A tyrosine on one helix of the target, a glycosyltransferase from Holdemanella biformis, lies among several side chains of the minibinder studied here. Its ring offers a broad surface for packing, and nearby a target strand presents backbone groups with which a binder strand can pair.

The target sequence is: MKEQGTIILIPSFEPNKKFINYIKQLKNYFSSIVVVNDGSKAEYQPIFDCINQYDEVQVIGYNTNKGKGYALKHGYKYIDDTIQNYSGIITVDCDGQHLVEDVYQISKQLNQGLTSNLVTLL

The starting binder, of 72 residues, is: MKKYKRASKESNKGILTKEILNRAIFVFIKSGNTYKLLVIDGNKAYLIDLESFDEFLEFVSLGDKGEEVEII

This is the structural model for those sequences.
Amino acid sequence: MKEQGTIILIPSFEPNKKFINYIKQLKNYFSSIVVVNDGSKAEYQPIFDCINQYDEVQVIGYNTNKGKGYALKHGYKYIDDTIQNYSGIITVDCDGQHLVEDVYQISKQLNQGLTSNLVTLL
Amino acid sequence: MKKYKRASKESNKGILTKEILNRAIFVFIKSGNTYKLLVIDGNKAYLIDLESFDEFLEFVSLGDKGEEVEII
Repeated sequence: MKEQGTIILIPSFEPNKKFINYIKQLKNYFSSIVVVNDGSKAEYQPIFDCINQYDEVQVIGYNTNKGKGYALKHGYKYIDDTIQNYSGIITVDCDGQHLVEDVYQISKQLNQGLTSNLVTLL
Repeated sequence: MKKYKRASKESNKGILTKEILNRAIFVFIKSGNTYKLLVIDGNKAYLIDLESFDEFLEFVSLGDKGEEVEII
């Protein structure tokens, strides 16, 4: 059963090809994934075009690299403006350093209202 | 340096360097008018209360600005 109410936000600058597989894993657990293309060069567009075809994925962004913080703010503003029914937003990097299962466990605890368990579980 | 109080005793405290802010998982939590941010770096978790969405956006930008944050 996919998570409801938790949005995954991924800032992405010039991602490697493994990013497509990471998205494939994430969409098994999450129904709403927002990817911010932080001004990647045109040679990276096929990666963004590929993942943008998934129903779970929305790619947004701009043409000039502005840095991770800017990309996150852009993504958070987009989510707050366009997605009304969320209880949390989890940010992960596009390089897959955070295991999808770990992200899923975070979202499960969040949806159960057990934020103190998240602090102690880690 | 900006300072934030821990939202609970179970939360870690200390200095979030710009390197930590750049690599950590951020969990923004919205419940009614209550806003929390959980910052996860490896096995450490920092939980803070936020007054608004705008305060959250300011927090997220600190790493890009080269600023550090203390959780107390």

All structures and effects on binding described here are computed, and none has been tested by experiment.

That tyrosine is Tyr76. In the starting model, Phe53, Phe56, Leu57 and Val60 from the binder's second helix gather around it. The binder's second strand pairs with the target backbone at Ser87, Ile89 and Thr91, while its third and fourth strands meet target Ile106, Leu118, Val119 and Leu122. Each candidate is built on, and compared with, the best design so far, called the reference, which is initially the starting binder.

The replacement V27F, in the pairing strand, is predicted to be severely damaging. The binder's valine rests against target Ile90, and phenylalanine extends that contact to Ile106 and Leu110, but binder Arg23 loses its backbone hydrogen bond to target His98. The ring is plausibly too bulky to fit without disturbing its neighbors.

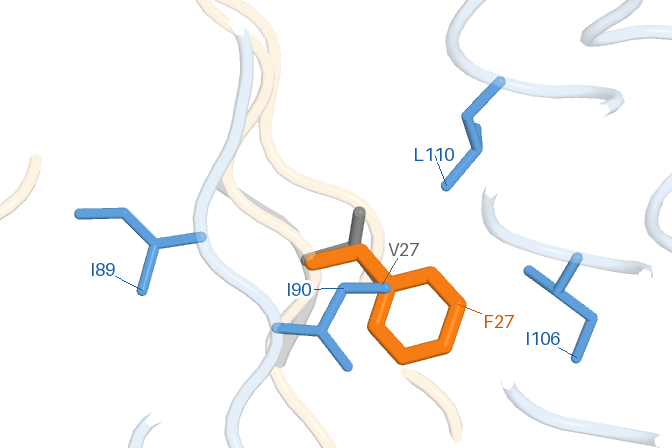
V27F beside target Ile89, Ile90, Ile106 and Leu110, with the old side chain gray, the new one orange and target residues blue. Only one of the repeated predictions is pictured each time, with dashes for its possible hydrogen bonds; only those that persist from model to model count as bonds in the text.

Together, F28M, I29P, L38Q and F56I are predicted to be highly damaging, and the binder can no longer be placed reliably. The original residues touch target Tyr86 and Ile89, Leu110, Leu118 and Tyr76, respectively. Proline is poorly suited to the middle of a strand and glutamine to a hydrophobic contact, although no single replacement can be blamed.

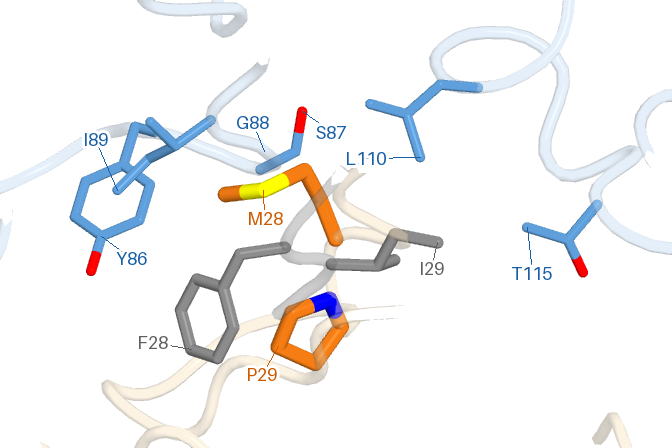
F28M and I29P laid onto the earlier design's pose, near target Tyr86, Ile89, Leu110 and Thr115.

A45M, in the binder's fourth strand, is predicted to be tolerated. The longer side chain trades target Val119 for Leu122. Binder Val27 gains target Leu110, while binder Leu38 and Leu47 lose their partners, so gains and losses may cancel. The reference keeps alanine.

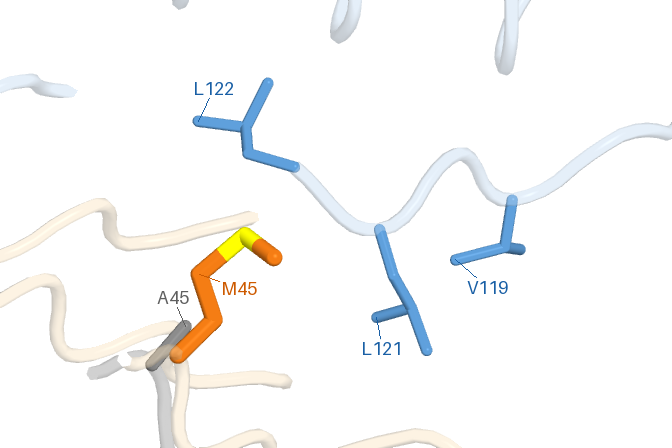
A45M with target Val119, Leu121 and Leu122.

Severe damage is predicted when R23T, A24I, I25N and F26T are combined. Binder Ile24 finds new packing around target Lys68 and Thr91, Asn25 hydrogen-bonds to target His98, and Thr26 to target Tyr76 and Thr91. However, position 23 loses its hold on the target, and binder Ile40 leaves target Ile106. The added polar bonds may repay too little of the cost of burying polar groups.

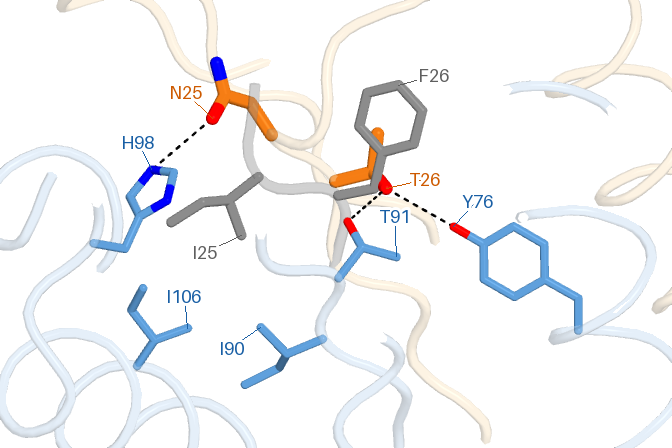
F26T and I25N with target Tyr76, Ile90, Thr91, His98 and Ile106.

F56P, in the binder's second helix, is predicted to be strongly damaging. Phenylalanine lies against target Tyr76, which proline only grazes. The binder shifts, and despite some new packing it loses contacts from its strands to target Tyr86, Leu118 and Leu122. Proline lacks the amide hydrogen that a helix needs, so local distortion probably compounds the loss of the ring.

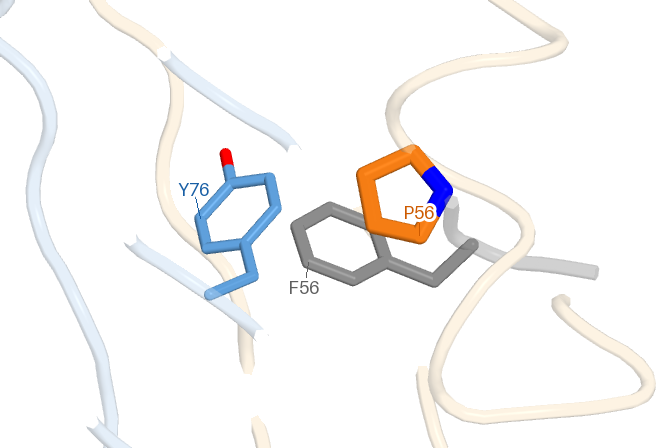
F56P beside target Tyr76.

At the same position, F56Y is predicted to be damaging. Tyrosine forms a hydrogen bond to target Thr91, but neither it nor binder Leu57 now packs against target Tyr76. A new salt bridge from binder Asp54 to target Lys73 does not make up the difference. Accommodating the hydroxyl appears to cost this helix its nonpolar fit.

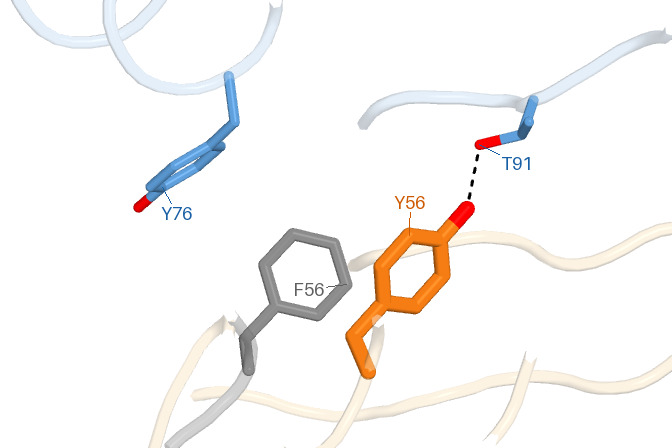
F56Y with target Tyr76 and Thr91.

The candidate carrying E10D, I25Y, F28Y and L38I is predicted to suffer damage to its binding. In the binder, Tyr25 reaches beyond target His98 to Val103 and Ile106, and Ile38 preserves the contact with target Leu118. Tyr28 stays paired with target Ile89 but leaves Tyr86, and the shorter Asp10 gives up target Thr120. Either those losses or crowding at position 25 could be responsible.

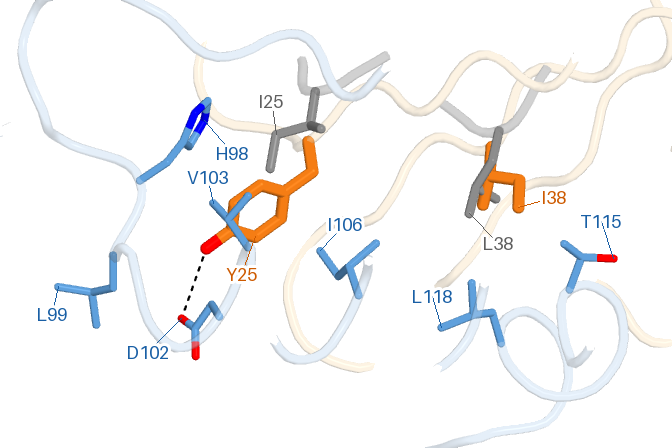
I25Y and L38I with target His98, Val103, Ile106 and Leu118.

N22D, in the binder's first helix, is predicted to be advantageous. The backbone hydrogen bond to target Lys68 persists, and the new negative charge may complement that lysine, although no salt bridge between them appears. Elsewhere, binder Val60 moves from target Leu72 to Lys73, and binder Asp64 exchanges its bond to the backbone of target Gly69 for a salt bridge with Lys73. This candidate becomes the reference.

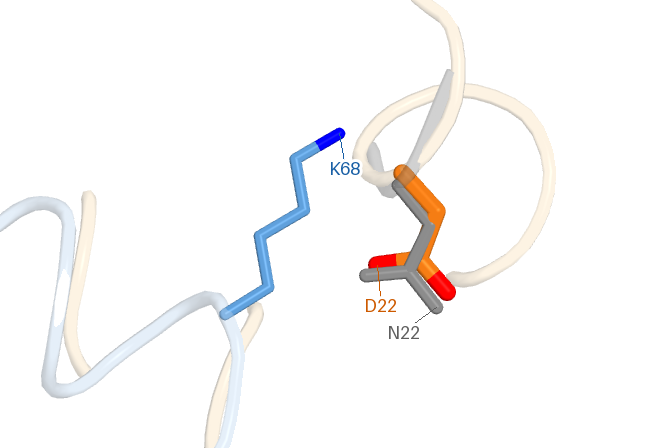
N22D beside target Lys68.

The loop replacement N43T is predicted to be neutral and is not retained. Asparagine and threonine both merely brush target Leu122, so one small polar residue seems to serve as well as the other.

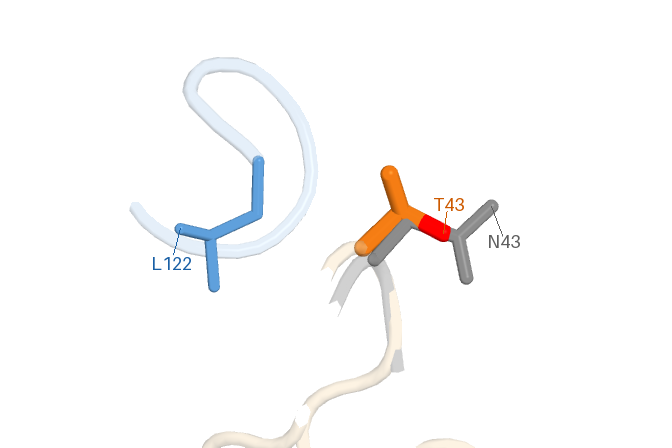
N43T near target Leu122.

For I25F, the predicted effect is severely damaging. The ring keeps isoleucine's contact with target His98 and adds Val92, Val103 and Ile106, while binder Leu47 loses target Thr115. The contacts alone do not explain so large a penalty. As at position 27, an aromatic ring may touch more of the target simply because it is too large for the space.

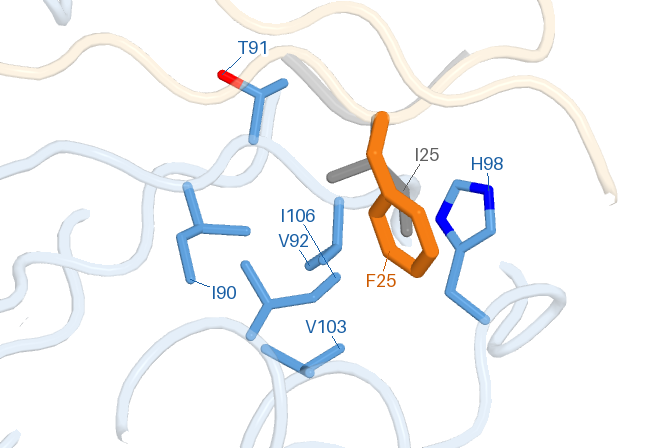
I25F among target Val92, His98, Val103 and Ile106.

R23P is predicted to be tolerated, leaving the reference unchanged. The hydrogen bond to target His98 comes from the binder's backbone and survives, which suggests that the arginine side chain is dispensable. Binder Asp64 returns from target Lys73 to Gly69 at no evident cost, so that salt bridge is unlikely to account by itself for the benefit of N22D.

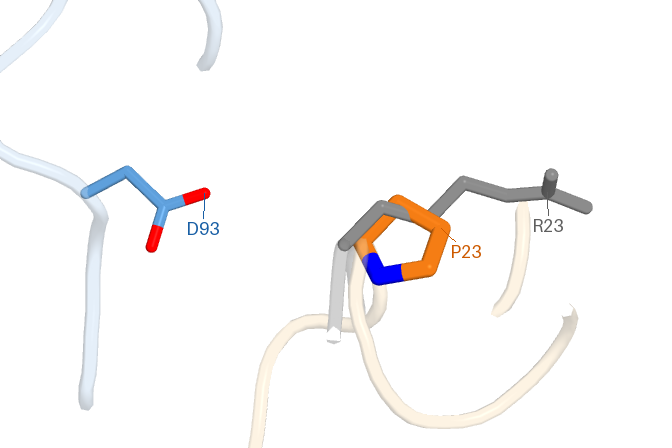
R23P near target Asp93.

In combination, E10Q, I29L, F56M and V60M are predicted to be damaging. Binder Leu29 still meets target Leu110 and both methionines touch target Tyr76, but Gln10 slips away from target Val119. Target Lys73 loses its contacts with binder positions 60, 61 and 64, as Asp64 turns to the backbone of target Gly69 and Tyr70. Two flexible methionines may define the helix contact less well, although their effect is not isolated.

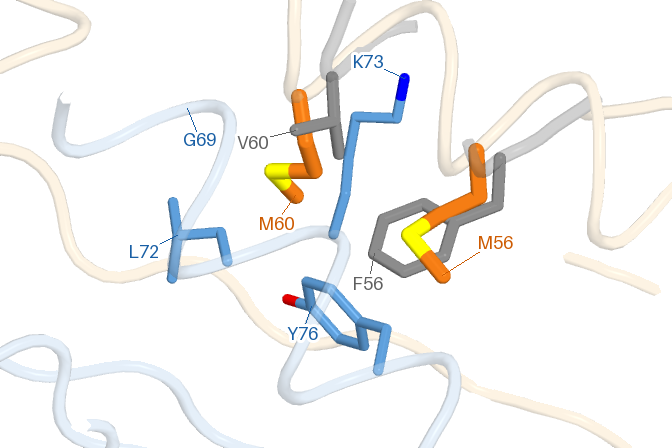
V60M and F56M with target Gly69, Leu72, Lys73 and Tyr76.

K30F, in the pairing strand, is predicted to be highly damaging. The binder's lysine forms a salt bridge with target Asp80 and lies along Tyr86, whereas phenylalanine retains only the backbone pairing with Ser87. Binder Phe28 also loses Tyr86, and Phe53 loses target Lys77. Lysine probably suits this site because it supplies both a nonpolar stem and a charged tip.

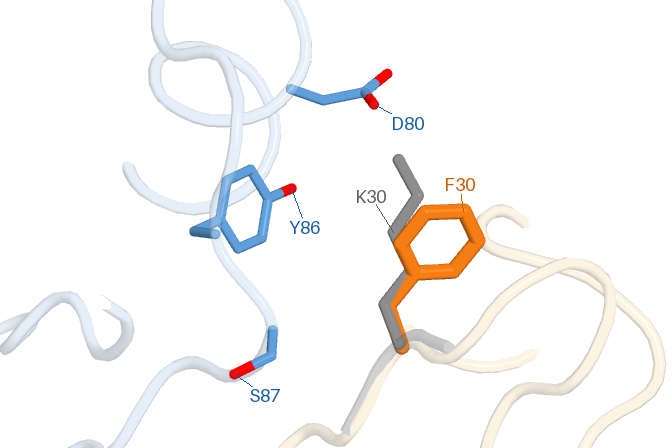
K30F with target Asp80, Tyr86 and Ser87.

The prediction for D22Q, R23H, V27I and L57S together is one of severe damage. In the binder, Gln22 keeps the backbone bond to target Lys68 but lacks the charge, His23 loses the bond to target His98, and Ile27 extends to target Ile106. Ser57 is too short to reach target Tyr76 and Lys77, and binder Val60 also leaves Tyr76. Uncovering that ring is a plausible cause among several.

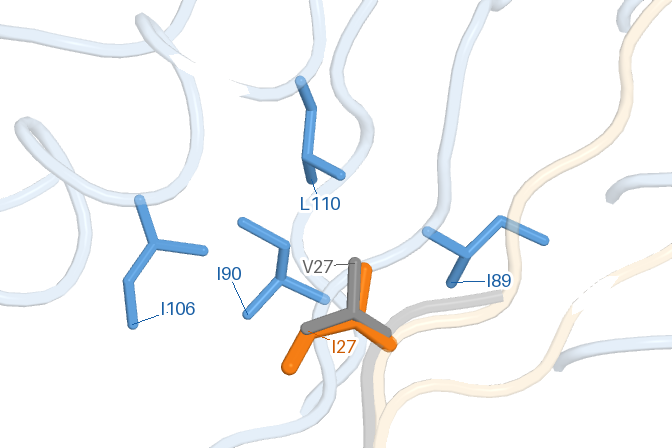
V27I with target Ile89, Ile90, Ile106 and Leu110.

F56L is predicted to be advantageous and enters the reference. Leucine maintains the packing on target Tyr76, while binder Phe26 gains packing and a further backbone hydrogen bond at target Thr91, and binder Ser11 meets target Val119. A smaller nonpolar residue that favors helices may let the neighboring strand settle closer. This reading also fits the results with proline, which disrupts helices, and tyrosine, which adds bulk and polarity.

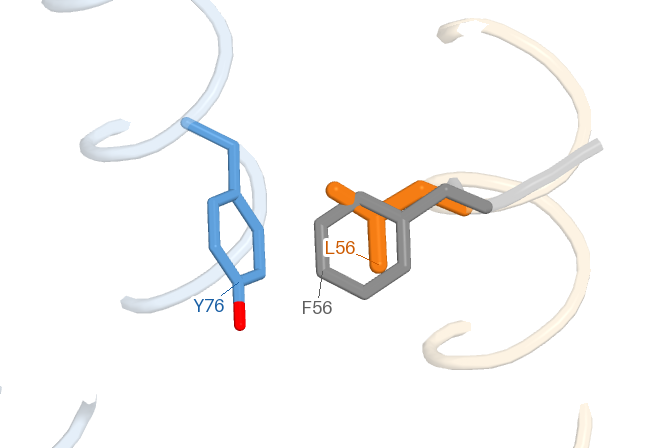
F56L beside target Tyr76.

The set E10K, F26L, D64E and V69I is predicted to be advantageous. Binder Glu64 forms a salt bridge with target Lys73 while still touching target Gly69, replacing the hydrogen bond that aspartate makes to that glycine in the reference. Binder Leu26 keeps only the backbone pairing with target Thr91, Lys10 loosens the contact with target Thr120, and Ile69 makes no lasting contact. Glutamate's longer reach is an attractive explanation, but the credit belongs to the set, which is carried forward whole.

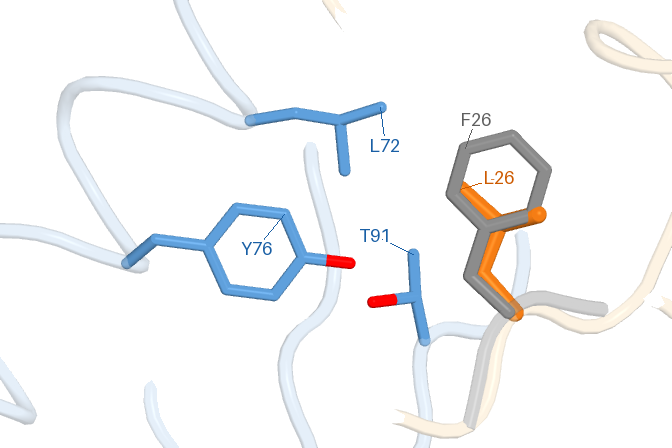
F26L with target Leu72, Tyr76 and Thr91.

No appreciable change is predicted for T34I, which is not kept. Neither side chain at this position in the binder's third strand engages the target consistently, so the added hydrophobic surface presumably has no partner.

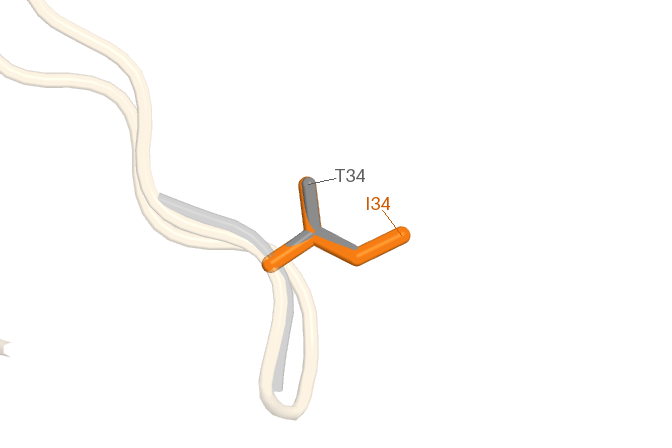
T34I, with no target residue close enough to be drawn.

L26Q is predicted to be tolerated, and the reference retains leucine. Glutamine preserves the pairing with target Thr91 and adds a backbone hydrogen bond to it, without net benefit. This binder position appears to contribute mainly through its main chain.

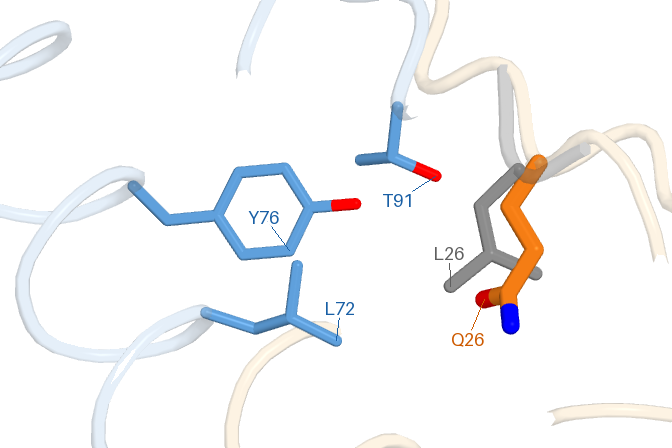
L26Q with target Leu72, Tyr76 and Thr91.

The best design overall therefore carries E10K, N22D, F26L, F56L, D64E and V69I. It is predicted to bind far better than the starting binder, and its interface is modeled with confidence.

Its sequence is: MKKYKRASKKSNKGILTKEILDRAILVFIKSGNTYKLLVIDGNKAYLIDLESFDELLEFVSLGEKGEEIEII

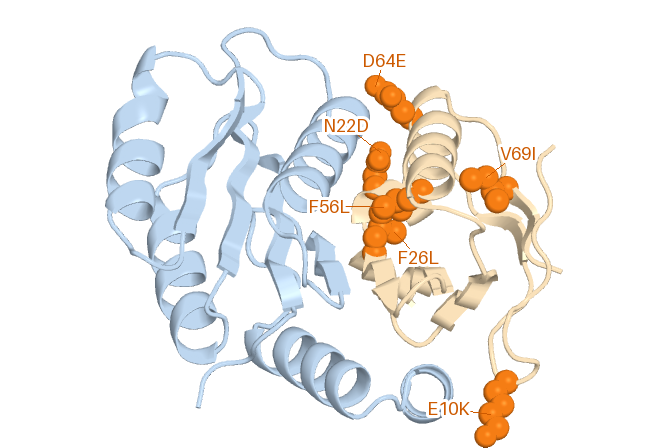
The final complex, with the target pale blue, the binder pale orange and the side chains that differ from the start as orange spheres.

For this target, the predictions favor a binder that pairs an unbroken strand with Ser87, Ile89 and Thr91, using binder positions 30, 28 and 26. That strand does best with compact, branched side chains at positions 25 and 27, facing target His98, Ile106, Ile90 and Leu110, and with lysine at 30 to meet target Asp80 and Tyr86. Position 26 accepts leucine or glutamine. Binder Phe28, Ile29, Leu38 and Ile40 supply further nonpolar packing, although none is tested alone.

On the binder's second helix, the models favor nonpolar cover for target Tyr76 from Phe53, Leu56, Leu57 and Val60, with leucine preferred to phenylalanine at 56. Acidic residues near the target's lysines also appear suitable: aspartate at binder position 22 near Lys68 and, less certainly, glutamate at 64 beside Lys73. Binder positions 23, 34, 43 and 45 allow some variation. The predictions disfavor phenylalanine at 25, 27 or 30, proline or tyrosine at 56, and more generally any new contact obtained by crowding the strand or uncovering target Tyr76.